An antibody Fv against a DUF2283 domain-containing protein

The starting design is an antibody Fv whose heavy chain lies across the target's strands and an acidic loop, while its light chain reaches neighbouring loops and a helix. The target is a DUF2283 domain-containing protein from the Microgenomates group. Every structure and binding effect described here is a computational prediction, and none has been measured.

Target sequence: MARVKYRYDQEDDVLMVFLGKGKIDDAQQSGNIISHLSAKGELLLLEILNASKFLKETSEVFPKEVKQQALAS

Starting design: VH: EVQLVQSGAEVKKPGASVKVSCKASGFTFNFKYTHWVRQRPGQGLEWIGWIDSEFEHVMFDPKFQGKARITVDASISTAYLELSRLRSDDTAVYYCSRKRLLYWGQGTLVTVSS VL: AVVMTQTPLSLPVTLGQPASISCKSSQSLLDTVGDNWLNWFQQRPGQSPKRLIYLASKRDSGVPDRFSGSGSGTDFTLKISRVEAEDLGVYYCWQGYLRHHTFGQGTKLEIK

The predicted pose of the binder on its target:
Amino acid sequence: MARVKYRYDQEDDVLMVFLGKGKIDDAQQSGNIISHLSAKGELLLLEILNASKFLKETSEVFPKEVKQQALAS
Amino acid sequence: EVQLVQSGAEVKKPGASVKVSCKASGFTFNFKYTHWVRQRPGQGLEWIGWIDSEFEHVMFDPKFQGKARITVDASISTAYLELSRLRSDDTAVYYCSRKRLLYWGQGTLVTVSS
Amino acid sequence: AVVMTQTPLSLPVTLGQPASISCKSSQSLLDTVGDNWLNWFQQRPGQSPKRLIYLASKRDSGVPDRFSGSGSGTDFTLKISRVEAEDLGVYYCWQGYLRHHTFGQGTKLEIK
Repeated sequence: MARVKYRYDQEDDVLMVFLGKGKIDDAQQSGNIISHLSAKGELLLLEILNASKFLKETSEVFPKEVKQQALAS
Repeated sequence: EVQLVQSGAEVKKPGASVKVSCKASGFTFNFKYTHWVRQRPGQGLEWIGWIDSEFEHVMFDPKFQGKARITVDASISTAYLELSRLRSDDTAVYYCSRKRLLYWGQGTLVTVSS
Repeated sequence: AVVMTQTPLSLPVTLGQPASISCKSSQSLLDTVGDNWLNWFQQRPGQSPKRLIYLASKRDSGVPDRFSGSGSGTDFTLKISRVEAEDLGVYYCWQGYLRHHTFGQGTKLEIK
């Protein structure tokens, strides 16, 4: 099982999803999702803005423990 | 009680560098995003950038790219703004801020003069 | 970059009368789940800025109810229903949704 690390920033209501190690070179934003990429184009980190509200509307996409952490805020 | 306390005023000559500190107290946990904001005399507020204290990712307004560096020392709950190759138009009050600009430091006056 | 345009830049008022400040964003601040990421700030002379309004219309704790924010997408308004002497100073809008975050130019509220 791949270990995806999650960090919920309660102060700013941002969910961070860590997908890989490496130096972030670029970022692309599509609505509430910011994708951080390596120089080789590998997806390293996702930031999800307005996470508590976003996850209610897209809850079937993310793991239950991540949703519970964000929604409890 | 939540506080952001900044280092004291600085007087610098053109071409020098300055490092302003912002120490957080009353926050016993992570500083996710610390923002830096500039206000030149008689002017409005300008957002400089932010740092994620855990992973040390930074974002800058393009006009500060290469001019500013933002760092953090999480062990002492302190963020830093470093400005290089100072010019007279860098004279300003520099603020740190947190939680989408809800909490603000008292400001640090940096004066650049010959 | 997102440009935030405030009007007017100077707003002379009579105490006890209403005031209205406009902020226009060059790009929509409406996120994918229906929130508008526009904040309003007050700066009294010699003080740090103070956040008044977040998410376009929500007052921060301790902010008097004479302050209200409205708007969506690109057009936003801050209203003060009855101006008091303590309200004098400069007001800024700020967007925290799109890279890179930006302030409006400020609106100076002053006695006339």

Residues are numbered sequentially along each chain, not by an antibody scheme. Binder residues are marked heavy or light, and unmarked residues belong to the target. Each mutant is made from the current lead and compared with it.

The first mutant is heavy F29Y + heavy E54G + light D31L + light V33T. Heavy F29 grazes E11, and heavy E54 forms a salt bridge with R7. In CDR-L1, light D31 hydrogen-bonds to N32 and N50, while light V33 rests against N50, K53, F54 and E57. Following these mutations, the complex is predicted to be far less stable, and no reliable pose emerges. Removing two interacting carboxylates is a plausible cause, but the four changes cannot be separated.

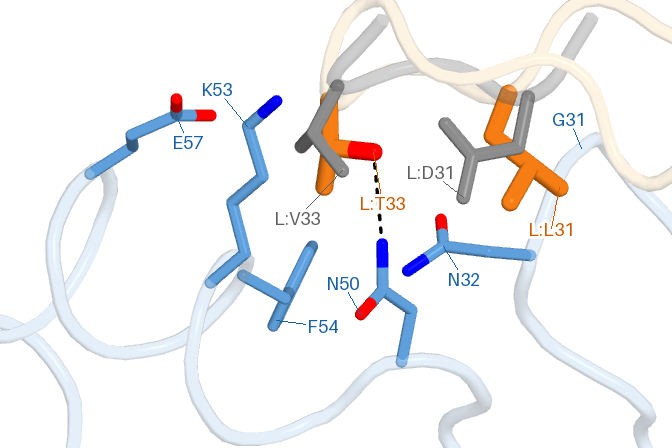
Light V33T and light D31L beside G31, N32, N50, K53, F54 and E57, with old side chains gray, new ones orange and target residues blue. Each close-up shows one of several predicted models, with close polar atoms joined by dashes; a bond that most other predictions lack is treated as absent in the text.

Next comes heavy F55T + light D35F. Heavy F55, in CDR-H2, lies on the strand residues M16 and F18. Light D35 hydrogen-bonds to N50 and pairs with K53 on the helix. This variant is dropped, as it is predicted to bind far worse. Its placement is uncertain, but threonine offers less hydrophobic surface and phenylalanine cannot replace an ion pair, so either could be responsible.

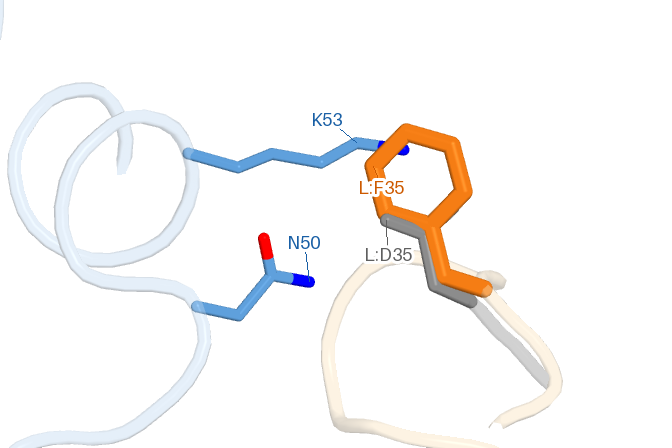
Light D35F near N50 and K53, with the variant laid onto the earlier pose.

Heavy R100N changes a CDR-H3 arginine that lies against D12 and hydrogen-bonds to its backbone. When it is applied, contact with the target is expected to weaken sharply, and the model no longer settles on a pose. Asparagine probably lacks both the reach and the positive charge that suit this acidic loop.

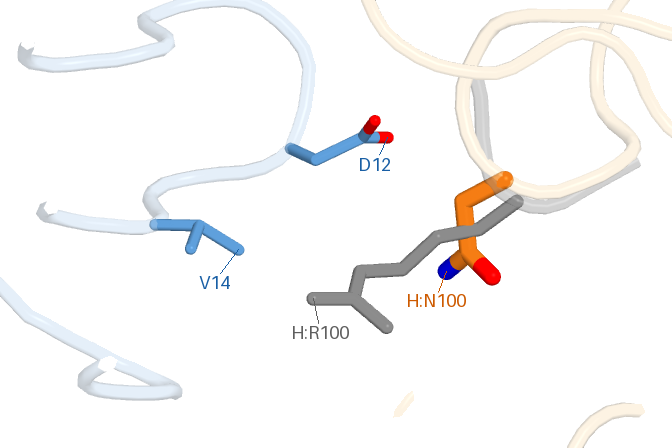
Heavy R100N near D12 and V14, with the variant laid onto the earlier pose.

Heavy F55M + heavy H57L + heavy K99H + light Y97L alters three loops. Heavy F55 covers M16 and F18, heavy H57 touches I24, and heavy K99 touches E11. Light Y97, in CDR-L3, hydrogen-bonds to Q29, G31 and N32 and leans on L49. The predicted verdict is an impaired binder, with no dependable pose. Trading three rings for aliphatic chains may loosen the fit, though losing the lysine could matter too.

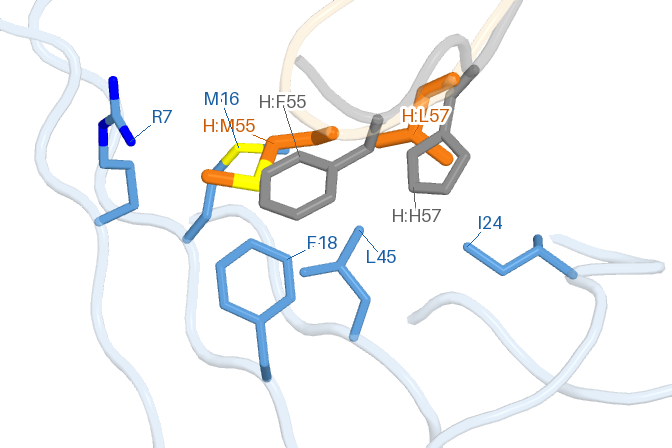
Heavy H57L and heavy F55M near R7, M16, F18, I24 and L45, with the variant laid onto the earlier pose.

Light D31P + light T32V replaces two neighbours that both hydrogen-bond to N32. The aspartate also bonds to N50, and the threonine touches G31. The modelled complex is much less stable and cannot be placed with confidence. Neither new side chain can hydrogen-bond, and proline may also distort CDR-L1.

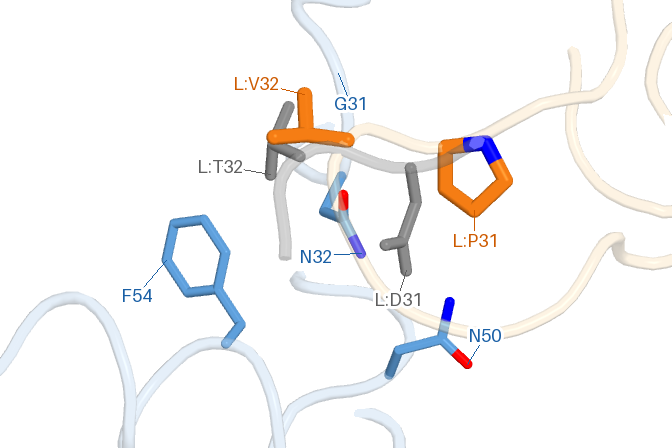
Light T32V and light D31P beside G31, N32, N50 and F54.

In heavy E54Q + heavy F55Y + light Y97M + light L98I, the heavy positions are those facing R7, M16 and F18. Light Y97 spans Q29, G31, N32 and L49, and light L98 only brushes Q29. This one is also dropped, being predicted to bind worse. Without a trustworthy pose, the neutralized salt bridge and the missing light-chain ring are only suspects.

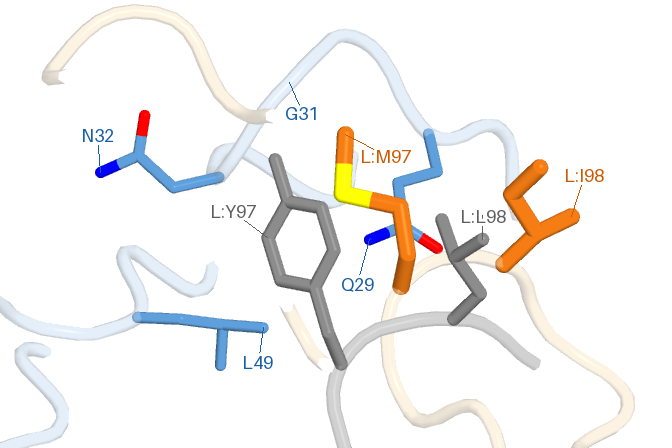
Light Y97M and light L98I beside Q29, G31, N32 and L49.

Heavy K99R + light W37N changes the lysine against E11 and the tryptophan against N50. Binding is expected to weaken. The arginine does form a salt bridge with E11 and reach D12, and the asparagine hydrogen-bonds to N50. However, light T32, light V33 and light Y97 each lose a contact. The tryptophan's bulk may support that side of the interface, although it is not tested alone.

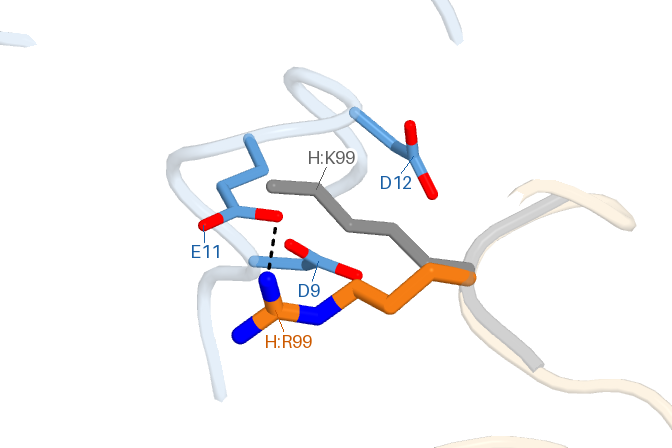
Heavy K99R near D9, E11 and D12, with the old binder laid onto the new pose.

Light D35L changes only the aspartate that engages N50 and K53. The prediction is a severely impaired binder with no well-defined pose. Leucine is close to aspartate in shape, so the lost charge and hydrogen bond are the likely cause. That would also fit the earlier mutant with phenylalanine here.

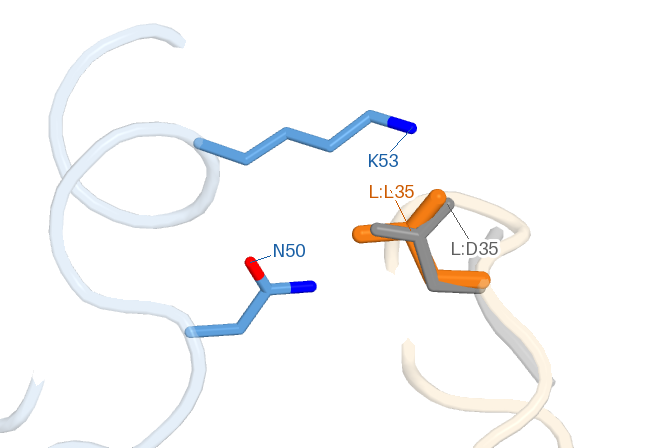
Light D35L near N50 and K53, with the variant laid onto the earlier pose.

Heavy V58A trims a CDR-H2 residue that has no lasting contact with the target. Following this mutation, the complex is predicted to be more stable, and it becomes the current lead. The alanine stays clear of the target as well, and the only gain is a distant backbone hydrogen bond from light V33 to K53. The contacts do not really explain the result.

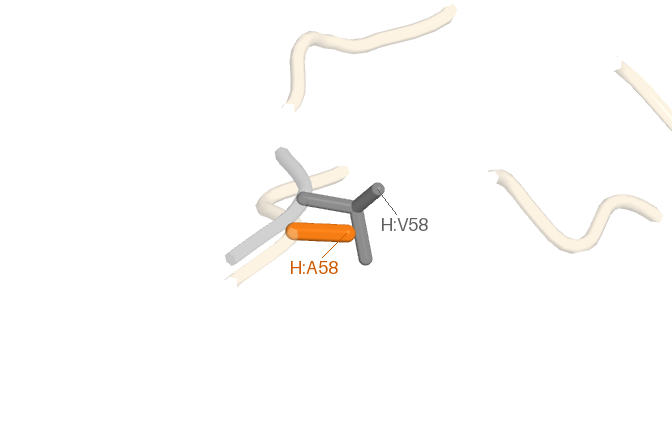
Heavy V58A, with no target residue close enough to draw.

Light H100Y changes a CDR-L3 residue that likewise has no regular partner on the target. Predicted binding shows essentially no gain and no loss, so the lead stands. The tyrosine finds no steady partner either, and a few contacts gained elsewhere, including a salt bridge from light R99 to D26, bring no clear benefit.

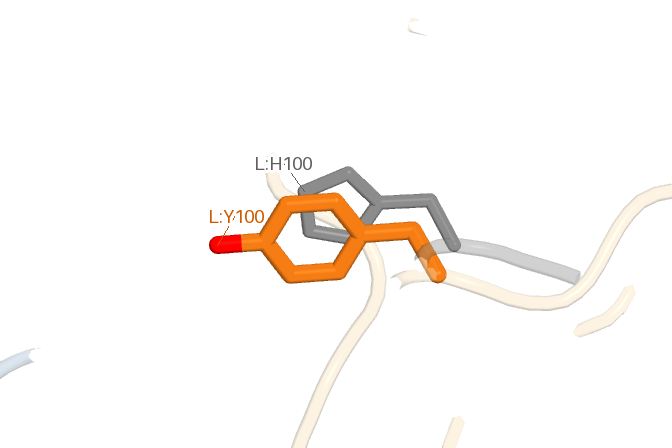
Light H100Y, with no target residue close enough to draw.

Light R99K replaces the arginine that rests on A27 and hydrogen-bonds to its backbone. Binding should persist about unchanged according to the prediction, and the mutation is not kept. Lysine preserves both contacts, touches I34 and adds a main-chain hydrogen bond to Q29. The guanidinium group appears dispensable.

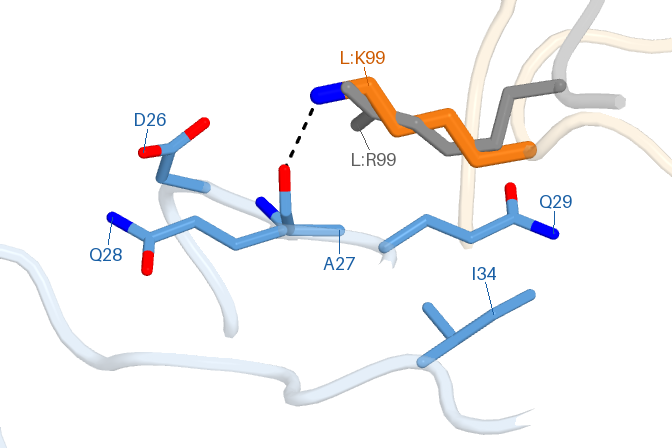
Light R99K beside D26, A27, Q28, Q29 and I34.

Heavy F55Y + light R99A removes that same arginine from A27 and adds a hydroxyl to the ring that, in the current lead, sits on F18 and L45. The computed verdict is an improved binder, and both mutations are carried forward. The tyrosine keeps F18 and now touches K5 and R7, while the alanine meets I34 and bonds to Q29 through its backbone. Heavy H57 also gains a hydrogen bond to the G20 backbone. Tyrosine may suit this border between hydrophobic and charged surface, but it was also in an earlier mutant that fared worse, and neither change is isolated.

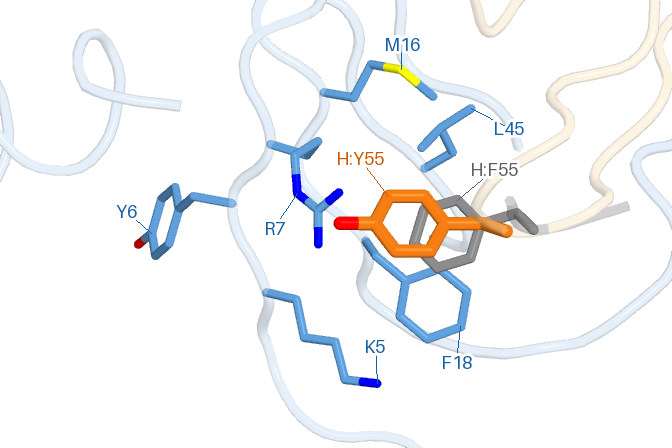
Heavy F55Y near K5, Y6, R7, M16, F18 and L45, with the old binder laid onto the new pose.

Light V33Y enlarges the residue lying against N50 and the helix residues K53, F54 and E57. The modelled complex is about equally stable, so the lead is unchanged. The ring keeps those partners and adds N32, but light T32 and light Y97 no longer pack against G31. The gain and losses may cancel.

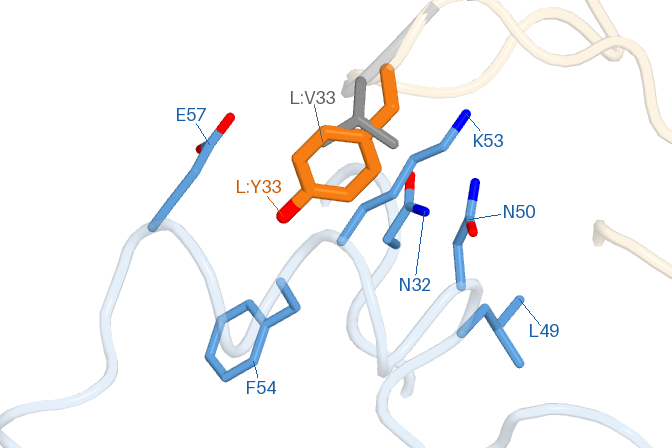
Light V33Y beside N32, L49, N50, K53, F54 and E57.

Heavy Y33I + heavy Y55S + heavy R98K + light A99T follows. Heavy Y33, in CDR-H1, lies on D9, M16 and E47 and hydrogen-bonds to E47. Heavy Y55 covers K5, R7 and F18, heavy R98 pairs with E11, and light A99 meets Q29 and I34. The variant is dropped, with far worse predicted binding. Isoleucine retains only M16, serine only F18, and the lysine loses hold of the target. An extra threonine hydrogen bond to Q29 and new salt bridges from heavy D52 to R7 and heavy K99 to E11 apparently cannot make up for the lost rings and arginine.

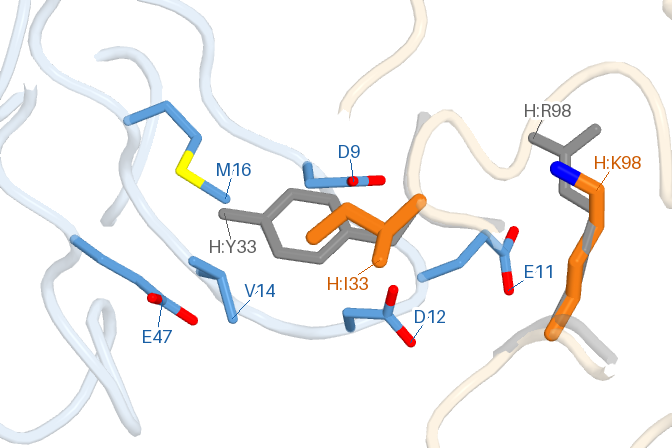
Heavy Y33I and heavy R98K beside D9, E11, D12, V14, M16 and E47.

Now take heavy H57F + light V33Y + light Y97F + light H100Y. Heavy H57 lies on F18, I24, L44 and L45 and bonds to the G20 backbone. Light V33 faces N50 and the helix, light Y97 spans Q29, G31, N32 and L49, and light H100 has no steady partner. With these applied, binding is expected to strengthen, and all four enter the lead. Heavy F57 gives up the hydrogen bond but keeps the hydrophobic cluster, which plausibly suits phenylalanine better. Light F97 retains only Q29 and L49, light Y33 adds N32, and light Y100 now hydrogen-bonds to D26. Both new tyrosines were neutral alone on earlier leads, so the gain may come from the phenylalanines or from the combination.

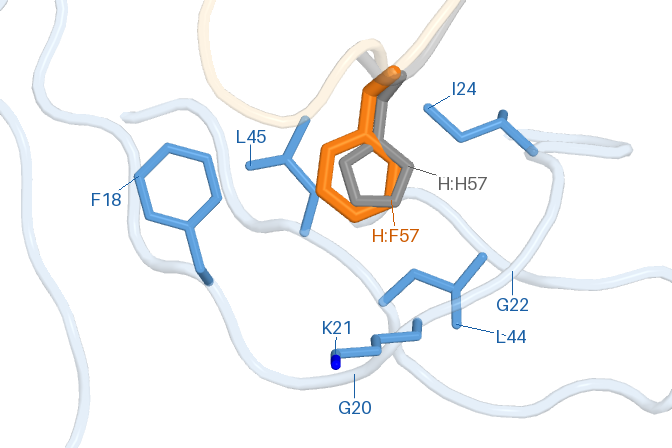
Heavy H57F beside F18, G20, K21, G22, I24, L44 and L45.

This is the best design of the run, with a confidently modelled interface and far better predicted binding than the start. It carries heavy F55Y + heavy H57F + heavy V58A + light V33Y + light Y97F + light R99A + light H100Y.

Final design: VH: EVQLVQSGAEVKKPGASVKVSCKASGFTFNFKYTHWVRQRPGQGLEWIGWIDSEYEFAMFDPKFQGKARITVDASISTAYLELSRLRSDDTAVYYCSRKRLLYWGQGTLVTVSS VL: AVVMTQTPLSLPVTLGQPASISCKSSQSLLDTYGDNWLNWFQQRPGQSPKRLIYLASKRDSGVPDRFSGSGSGTDFTLKISRVEAEDLGVYYCWQGFLAYHTFGQGTKLEIK

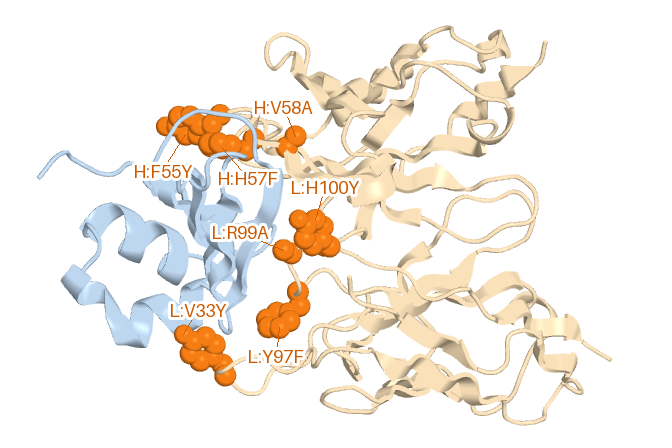
The final complex, with the target pale blue, the binder pale orange and side chains that differ from the start as orange spheres.

For this target, the predictions favor polar anchors on either side of an aromatic patch. The clearest anchors are heavy R100, long and basic against D12, and light D35, acidic against N50 and K53. On weaker evidence from combined mutations, they also favor keeping heavy R98 at E11, heavy E54 at R7, the hydrogen bonds from light D31 and light T32 to N32, and the bulk of light W37 at N50. The hydrophobic strand surface appears to want rings, with heavy Y33 over M16 and E47, heavy Y55 and heavy F57 around F18, and light F97 on L49. Alanine is favored at heavy 58, light 99 needs no charge, and light 33 and light 100 accept tyrosine. The changes to avoid are making the polar anchors hydrophobic, shortening the arginines and replacing the interface rings with non-aromatic side chains.